# Editing a minibinder against a nucleotidyl transferase domain

The target is a polymerase nucleotidyl transferase domain-containing protein from Candidatus Collierbacteria.

Target sequence: MVKKTIKPNILKLVKQYGQLVKHKWPVDQVILFGSQAKGTTHEWSDIDICIVSPQFGKDFFDEKSQLRRLTDKISSKIEPTPMNPIALQSKYNTLSTEIRKYGIEVKI

The starting binder has 69 residues: QLLEELRTLREVDRREALFNRLMEWIYRRFEAAGLLNDEAFQFLRRIEKRFRRFFRRRRAFLRRRERRQ

Here is the predicted structure of the unmutated complex.
């Protein structure tokens, strides 16, 4: 798999957000996905960030809402996705499959 | 029509808050009915992201207009 280049300003935002999230949850991985990872961005593109934590998976909407509240400190373009490590490996989940195929892990 | 109703940042924030509550209600109704399969989830996610981008673009437009005035 050839790793795509992340724009420096996007990488900075992802790292800042990942560090902020680590204050509240154990984070196994931070994965950039979607248009930013595929290189198909436009001016109003989201910054899709998957936060992988063993503590996620109990209530997706509540977990996503908590992650979304943290985006105000970094960028309103960030669209966070909470993911349990087991769910990330699901072969029957389209979102997990996209993340595994095109996602770019960002070291926090 | 919607653009005419969203003429201030406060109006945009209020409409986005209503939209967020509606999306939560829809997700939870689908989940409770056993209808939140992978296809339904991806469809609702696409709708949610489309509207959130709309609100973000409108907010940015209004902020630029305020700075020019």
């Amino acid at each position: 798999m050839v790793k795509k280049t992340i724009k420096p300003n996007i990488l900075k935002l992802v790292k800042q957000y990942g560090q902020l999230v680590k204050h509240k949850w154990p984070v196994d991985q931070v994965i950039l996905f979607g248009s930013q990872a595929k290189g198909t961005t436009h001016e109003w593109s989201d910054i899709d960030i998957c936060i992988v934590s063993p503590q996620f998976g109990k209530d997706f909407f509540d977990e996503k809402s908590q992650l979304r509240r943290l985006t105000d400190k970094i960028s309103s373009k960030i669209e966070p996705t909470p993911m349990n490590p087991i769910a990330l490996q699901s072969k029957y989940n389209t979102l997990s499959t996209e993340i595994r195929k095109y996602g770019i892990e960002v070291k926090i | 029509q919607l653009l005419e109703e969203l003429r201030t940042l406060r109006e945009v924030d209020r409409r986005e808050a209503l939209f967020n509550r509606l999306m939560e209600w829809i997700y939870r109704r689908f989940e409770a009915a056993g209808l939140l399969n992978d296809e339904a989830f991806q469809f609702l996610r696409r709708i949610e992201k489309r509207f959130r981008r709309f609100f973000r673009r409108r907010r940015a437009f209004l902020r630029r207009r305020e700075r020019r005035q």

The site spans target helices bearing Phe60, Phe61, Lys64, Arg68, Thr94 and Leu95, strands bearing Asp48 and Glu79, and loops bearing Trp44, Asp46 and Asp59. Two binder helices face it.

All structures and binding effects here are inferred by computation, not observed. Each variant is built on the current lead, the best design so far, and compared with it. Edited residues belong to the binder, and their contact partners to the target.

## D38A/Q42V

Asp38 hydrogen-bonds to the target's Thr94 and touches Asn93, while Gln42 rests against Thr94. What happens when both become nonpolar?

Predicted affinity decreases sharply. Val42 still meets Thr94, but Ala38 only grazes it. The lost hydrogen bonds are a likely cause, though the edits are not separated.

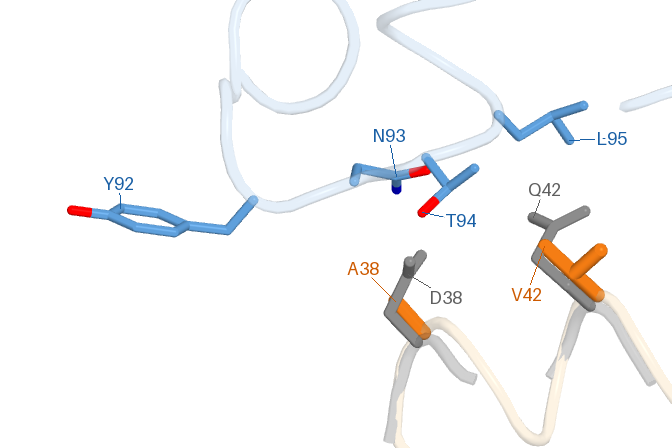
D38A/Q42V near target Asn93 and Thr94, with old side chains gray, new ones orange and target residues blue. Dashes in these pictures mark polar contacts in a single prediction; some don't hold up in repeat predictions, and the text doesn't count them.

## R52Y

Arg52 lies along the target's Arg68 and forms a salt bridge with Glu79. Can tyrosine stand in?

The variant scores far below the lead and cannot be placed reliably. A neutral ring presumably cannot replace the charge pairing.

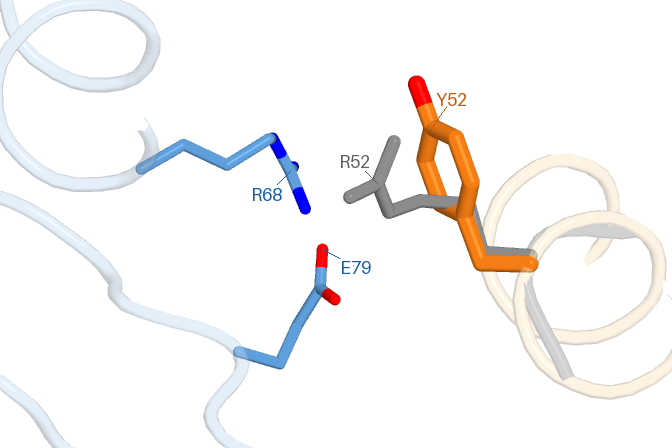
R52Y laid onto the earlier pose, near target Arg68 and Glu79.

## R45S/R52E

Arg45 pairs with the target's Asp48 and touches Leu95, while Arg52 pairs with Glu79. How do serine and glutamate fare?

The pair is predicted to be strongly deleterious, leaving the binding mode uncertain. Glu52 might repel Glu79, but Ser45 could also contribute.

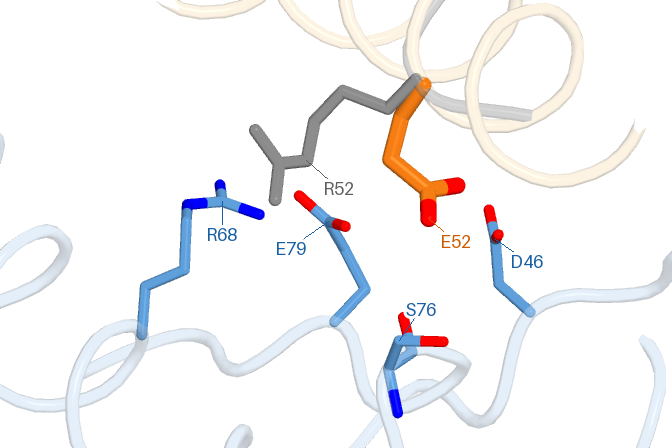
R52E laid onto the earlier pose, near target Arg68 and Glu79.

## D38E

Asp38 hydrogen-bonds to Thr94, including its backbone. Does one extra methylene matter?

This variant is expected to be a much weaker binder. Glu38 keeps those bonds, but its Asn93 contact goes, and binder Glu24 and Gln42 lose their packing. The longer side chain may seat the binder differently.

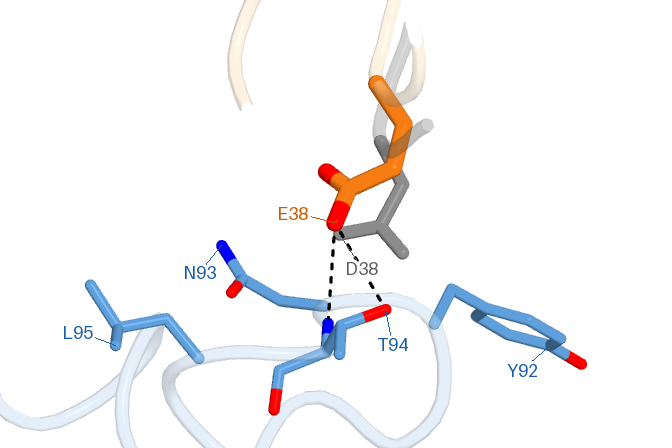
D38E near target Asn93 and Thr94.

## R28I/R53S

Arg28 forms a salt bridge with Asp59, and Arg53 with Asp46. What if both charges go?

The result is far inferior by the score, with no dependable pose. Losing charge pairs at opposite ends of the site could explain it, though their shares are unknown.

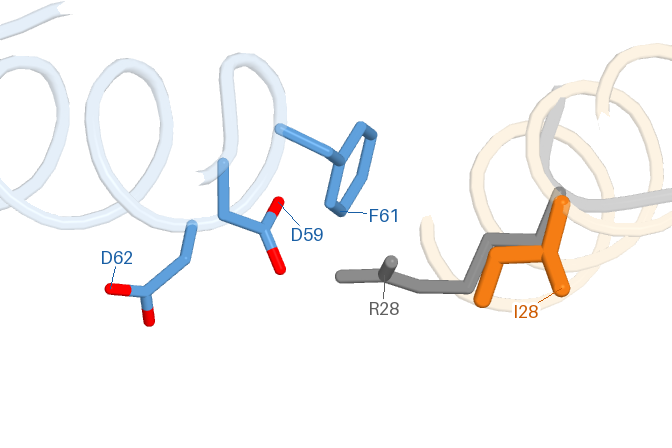
R28I laid onto the earlier pose, near target Asp59 and Phe61.

## R56F/A60M

Arg56 binds Asp46 and the Trp44 backbone and touches Ser76 and Lys77. Ala60 sits against Trp44. Does this tryptophan loop suit bulky hydrophobic residues?

Predicted affinity decreases steeply, and the model finds no convincing arrangement. Phenylalanine cannot make arginine's polar bonds, and methionine may add crowding.

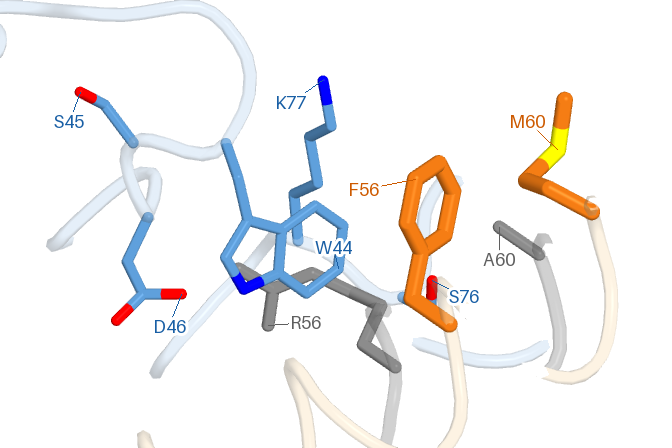
R56F/A60M near target Trp44, Asp46 and Lys77.

## Q42M/R57K

Gln42 touches Thr94, and Arg57 leans on Trp44. What do methionine and lysine bring?

The variant scores above the lead and replaces it, so both edits carry forward. Lys57 stays on Trp44, while Met42 reaches Leu95 as well as Thr94. That added hydrophobic contact is a plausible reason, although neither edit is tested alone.

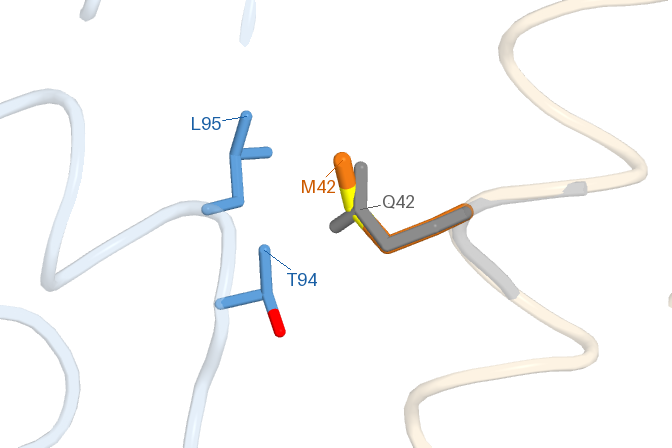
Q42M near target Thr94 and Leu95.

## M42L/R56F

Met42 spans Thr94 and Leu95, and Arg56 bonds to Asp46 and the Trp44 backbone. Will leucine and phenylalanine serve?

The combination scores far below the lead. Leu42 misses Leu95, Phe56 touches Trp44 and Lys77 without the polar bonds, and binder Ala60 leaves Trp44. Either edit could be responsible.

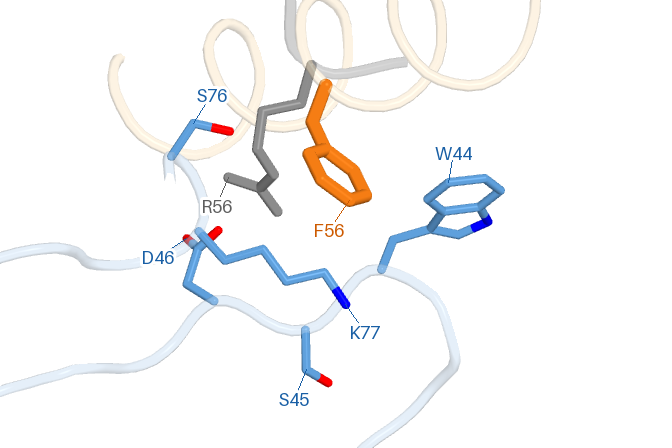
R56F near target Trp44, Asp46 and Lys77.

## R53N

In the current lead, Arg53 pairs with Asp46, lies against Trp44 and hydrogen-bonds to its backbone. Is a shorter polar residue enough?

The edit is predicted to be deleterious. Asn53 merely brushes Trp44, apparently lacking the reach and charge this loop favors.

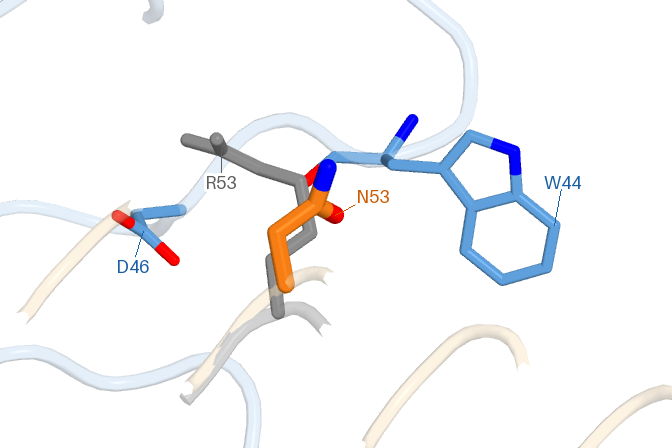
R53N near target Trp44 and Asp46.

## N20M/Y27D

On the first helix, Asn20 skims Arg68 and Tyr27 rests against Phe61. What follows from methionine and aspartate here?

A much weaker binder is expected. Met20 remains marginal and Asp27 still meets Phe61, but the binder shifts, breaking its Met42 and Arg45 contacts with Leu95 and its bridge to target Asp48. A carboxylate probably suits the aromatic surface poorly, though Met20 may contribute.

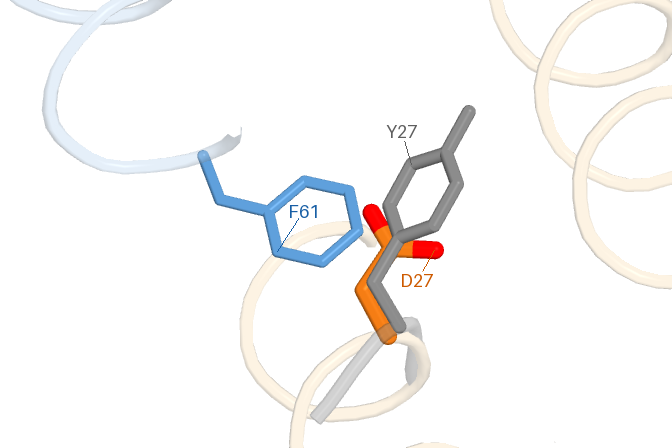
Y27D near target Phe61.

## E48D

Binder Glu48 forms salt bridges with Lys64 and Arg68. What does shortening it do?

Predicted affinity increases, and this variant becomes the current lead. Binder Asp48 keeps both bridges despite lying near the like-charged Glu79. Binder Tyr27 now reaches Phe60, and Arg52 hydrogen-bonds to Thr71, suggesting that the shorter acid permits a snugger fit.

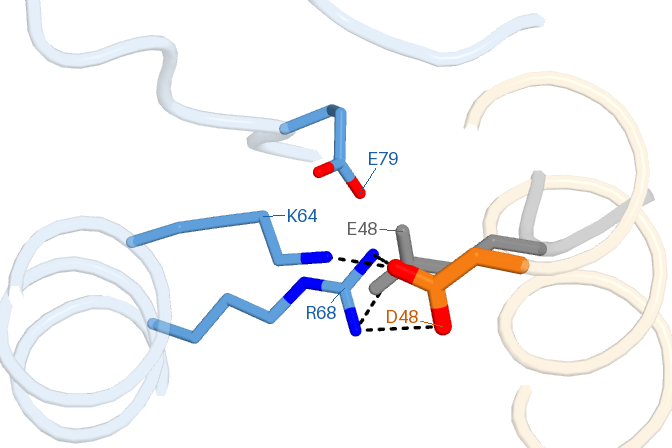
E48D near target Lys64, Arg68 and Glu79.

## E24K/R45Y

Glu24 touches Phe61, while Arg45 pairs with target Asp48 and contacts Leu95. How do a charge reversal and an aromatic ring combine?

The pair is predicted to be neutral, and the lead stays. Lys24 gains a bridge to Asp62 but approaches the like-charged Arg69. Tyr45 trades its bridge for packing against Phe60, keeping Leu95. Gains and losses may cancel.

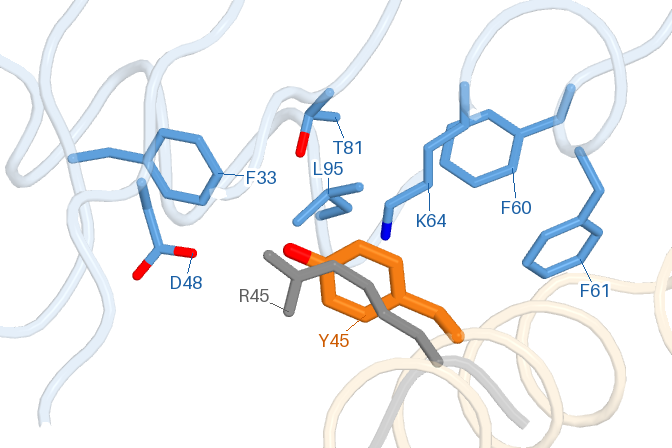
R45Y near target Asp48, Phe60 and Leu95.

## F41A/R45N

Phe41 sits against Phe60, near Arg45's contacts with Leu95 and target Asp48. Can smaller residues cover this patch?

The variant is greatly inferior by the score. Ala41 makes no lasting contact, Asn45 instead hydrogen-bonds to Lys64, and binder Tyr27 loses Phe60. Reduced hydrophobic cover is the likely cost.

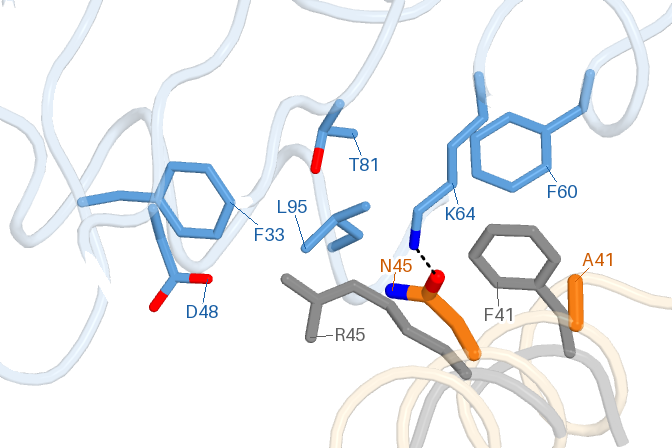
F41A/R45N near target Asp48, Phe60, Lys64 and Leu95.

## D38T/R52A

Asp38 hydrogen-bonds to Thr94. Arg52 pairs with Glu79 and bonds to Thr71 and the Ser76 and Ile78 backbones. What happens with threonine and alanine?

Predicted affinity decreases greatly. Thr38 hardly reaches Thr94, Ala52 retains only Arg68, and the binder moves. Both polar anchors are gone, so either loss may matter.

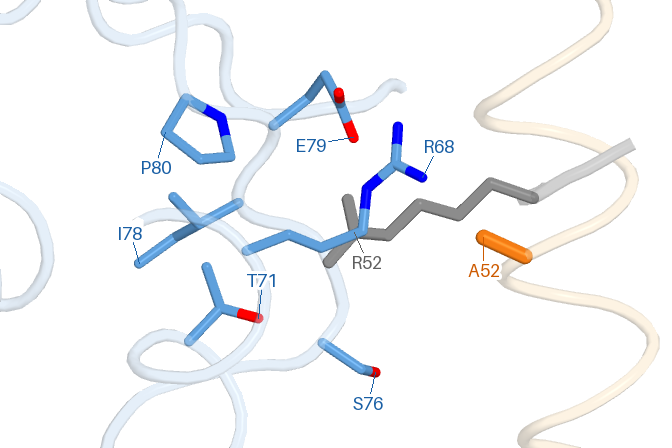
R52A near target Arg68, Thr71, Ser76, Ile78 and Glu79.

## R56Y

Arg56 bonds to Asp46 and the Trp44 backbone while touching Trp44, Ser76 and Lys77. Can a ring with a hydroxyl substitute?

It scores below the lead. Tyr56 preserves the packing but neither polar bond, which suggests that filling the space is insufficient.

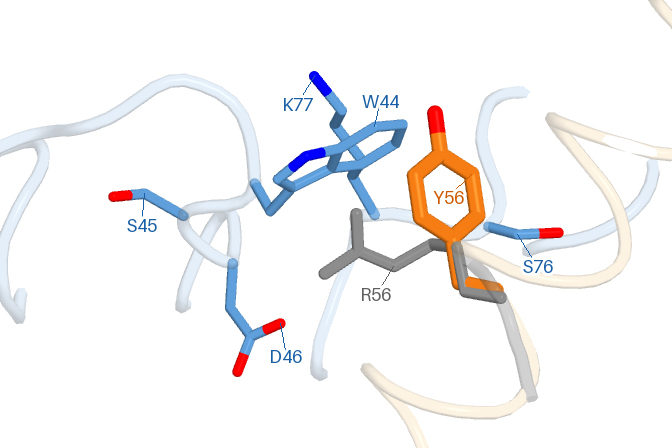
R56Y near target Trp44, Asp46, Ser76 and Lys77.

## R28L/D48N

Arg28 pairs with Asp59, and binder Asp48 with Lys64 and Arg68. How do uncharged replacements perform?

They are predicted to be highly deleterious. Leu28 has no persistent partner, Asn48 only skims its neighbors, and binder Arg52 loses its bonds to Thr71 and Ile78. The missing salt bridges probably matter, in unknown proportions.

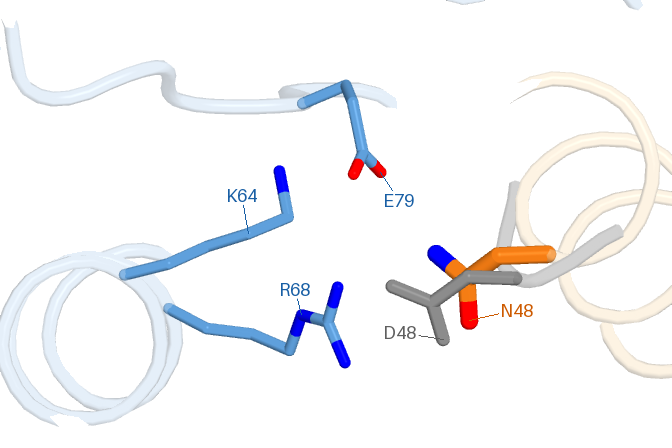
D48N near target Lys64, Arg68 and Glu79.

## D38F

Asp38 both touches and hydrogen-bonds to Thr94. Could aromatic bulk do that job?

The variant scores far below the lead, and its placement is unreliable. Phenylalanine cannot accept those hydrogen bonds and may be too large.

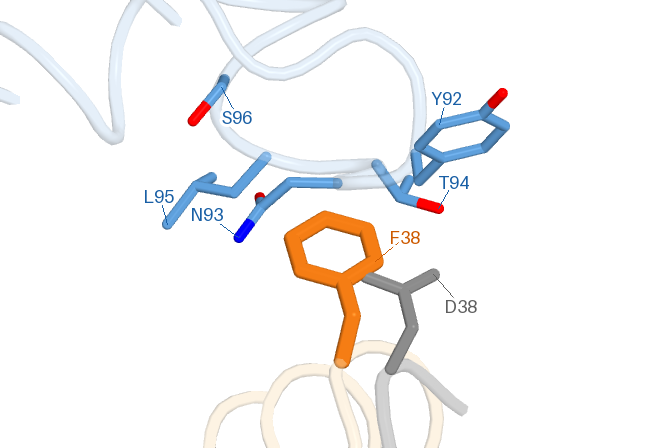
D38F laid onto the earlier pose, near target Asn93, Thr94 and Leu95.

## The final design

The best design overall carries Q42M/E48D/R57K. It scores far above the start, and its interface is predicted with confidence.

Final sequence: QLLEELRTLREVDRREALFNRLMEWIYRRFEAAGLLNDEAFMFLRRIDKRFRRFFRKRRAFLRRRERRQ

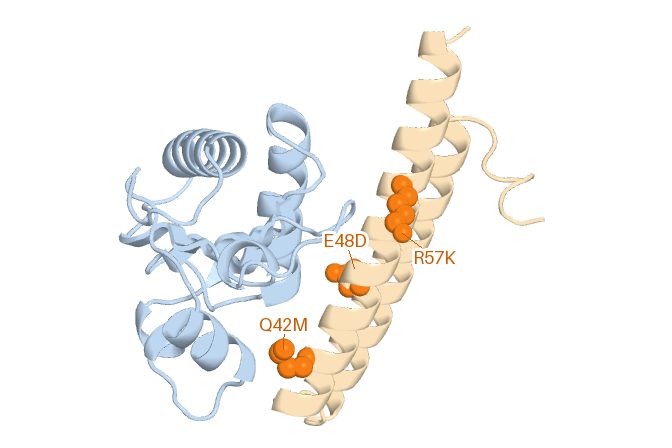
The final complex, with the target pale blue, the binder pale orange and changed side chains as orange spheres.

## What this target wants

The predictions favor a short acid at binder position 38, facing the target's Thr94, where even glutamate fares poorly. They also prefer aspartate to glutamate at binder position 48, against Lys64 and Arg68.

Long, positive side chains suit the target's acids and exposed backbone. Single edits support binder Arg52 near Glu79, and Arg53 and Arg56 near Asp46 and Trp44. Arg28, opposite Asp59, appears useful but is changed only in pairs.

The target's Phe60, Phe61 and Leu95 appear to favor hydrophobic cover from binder Tyr27, Phe41 and Met42, again on evidence from paired edits. Position 45 seems to need bulk more than charge, since tyrosine is tolerated alongside E24K.

The predictions argue against shrinking that cover, neutralizing the charged anchors, or putting aromatic rings at binder positions 38, 52 and 56.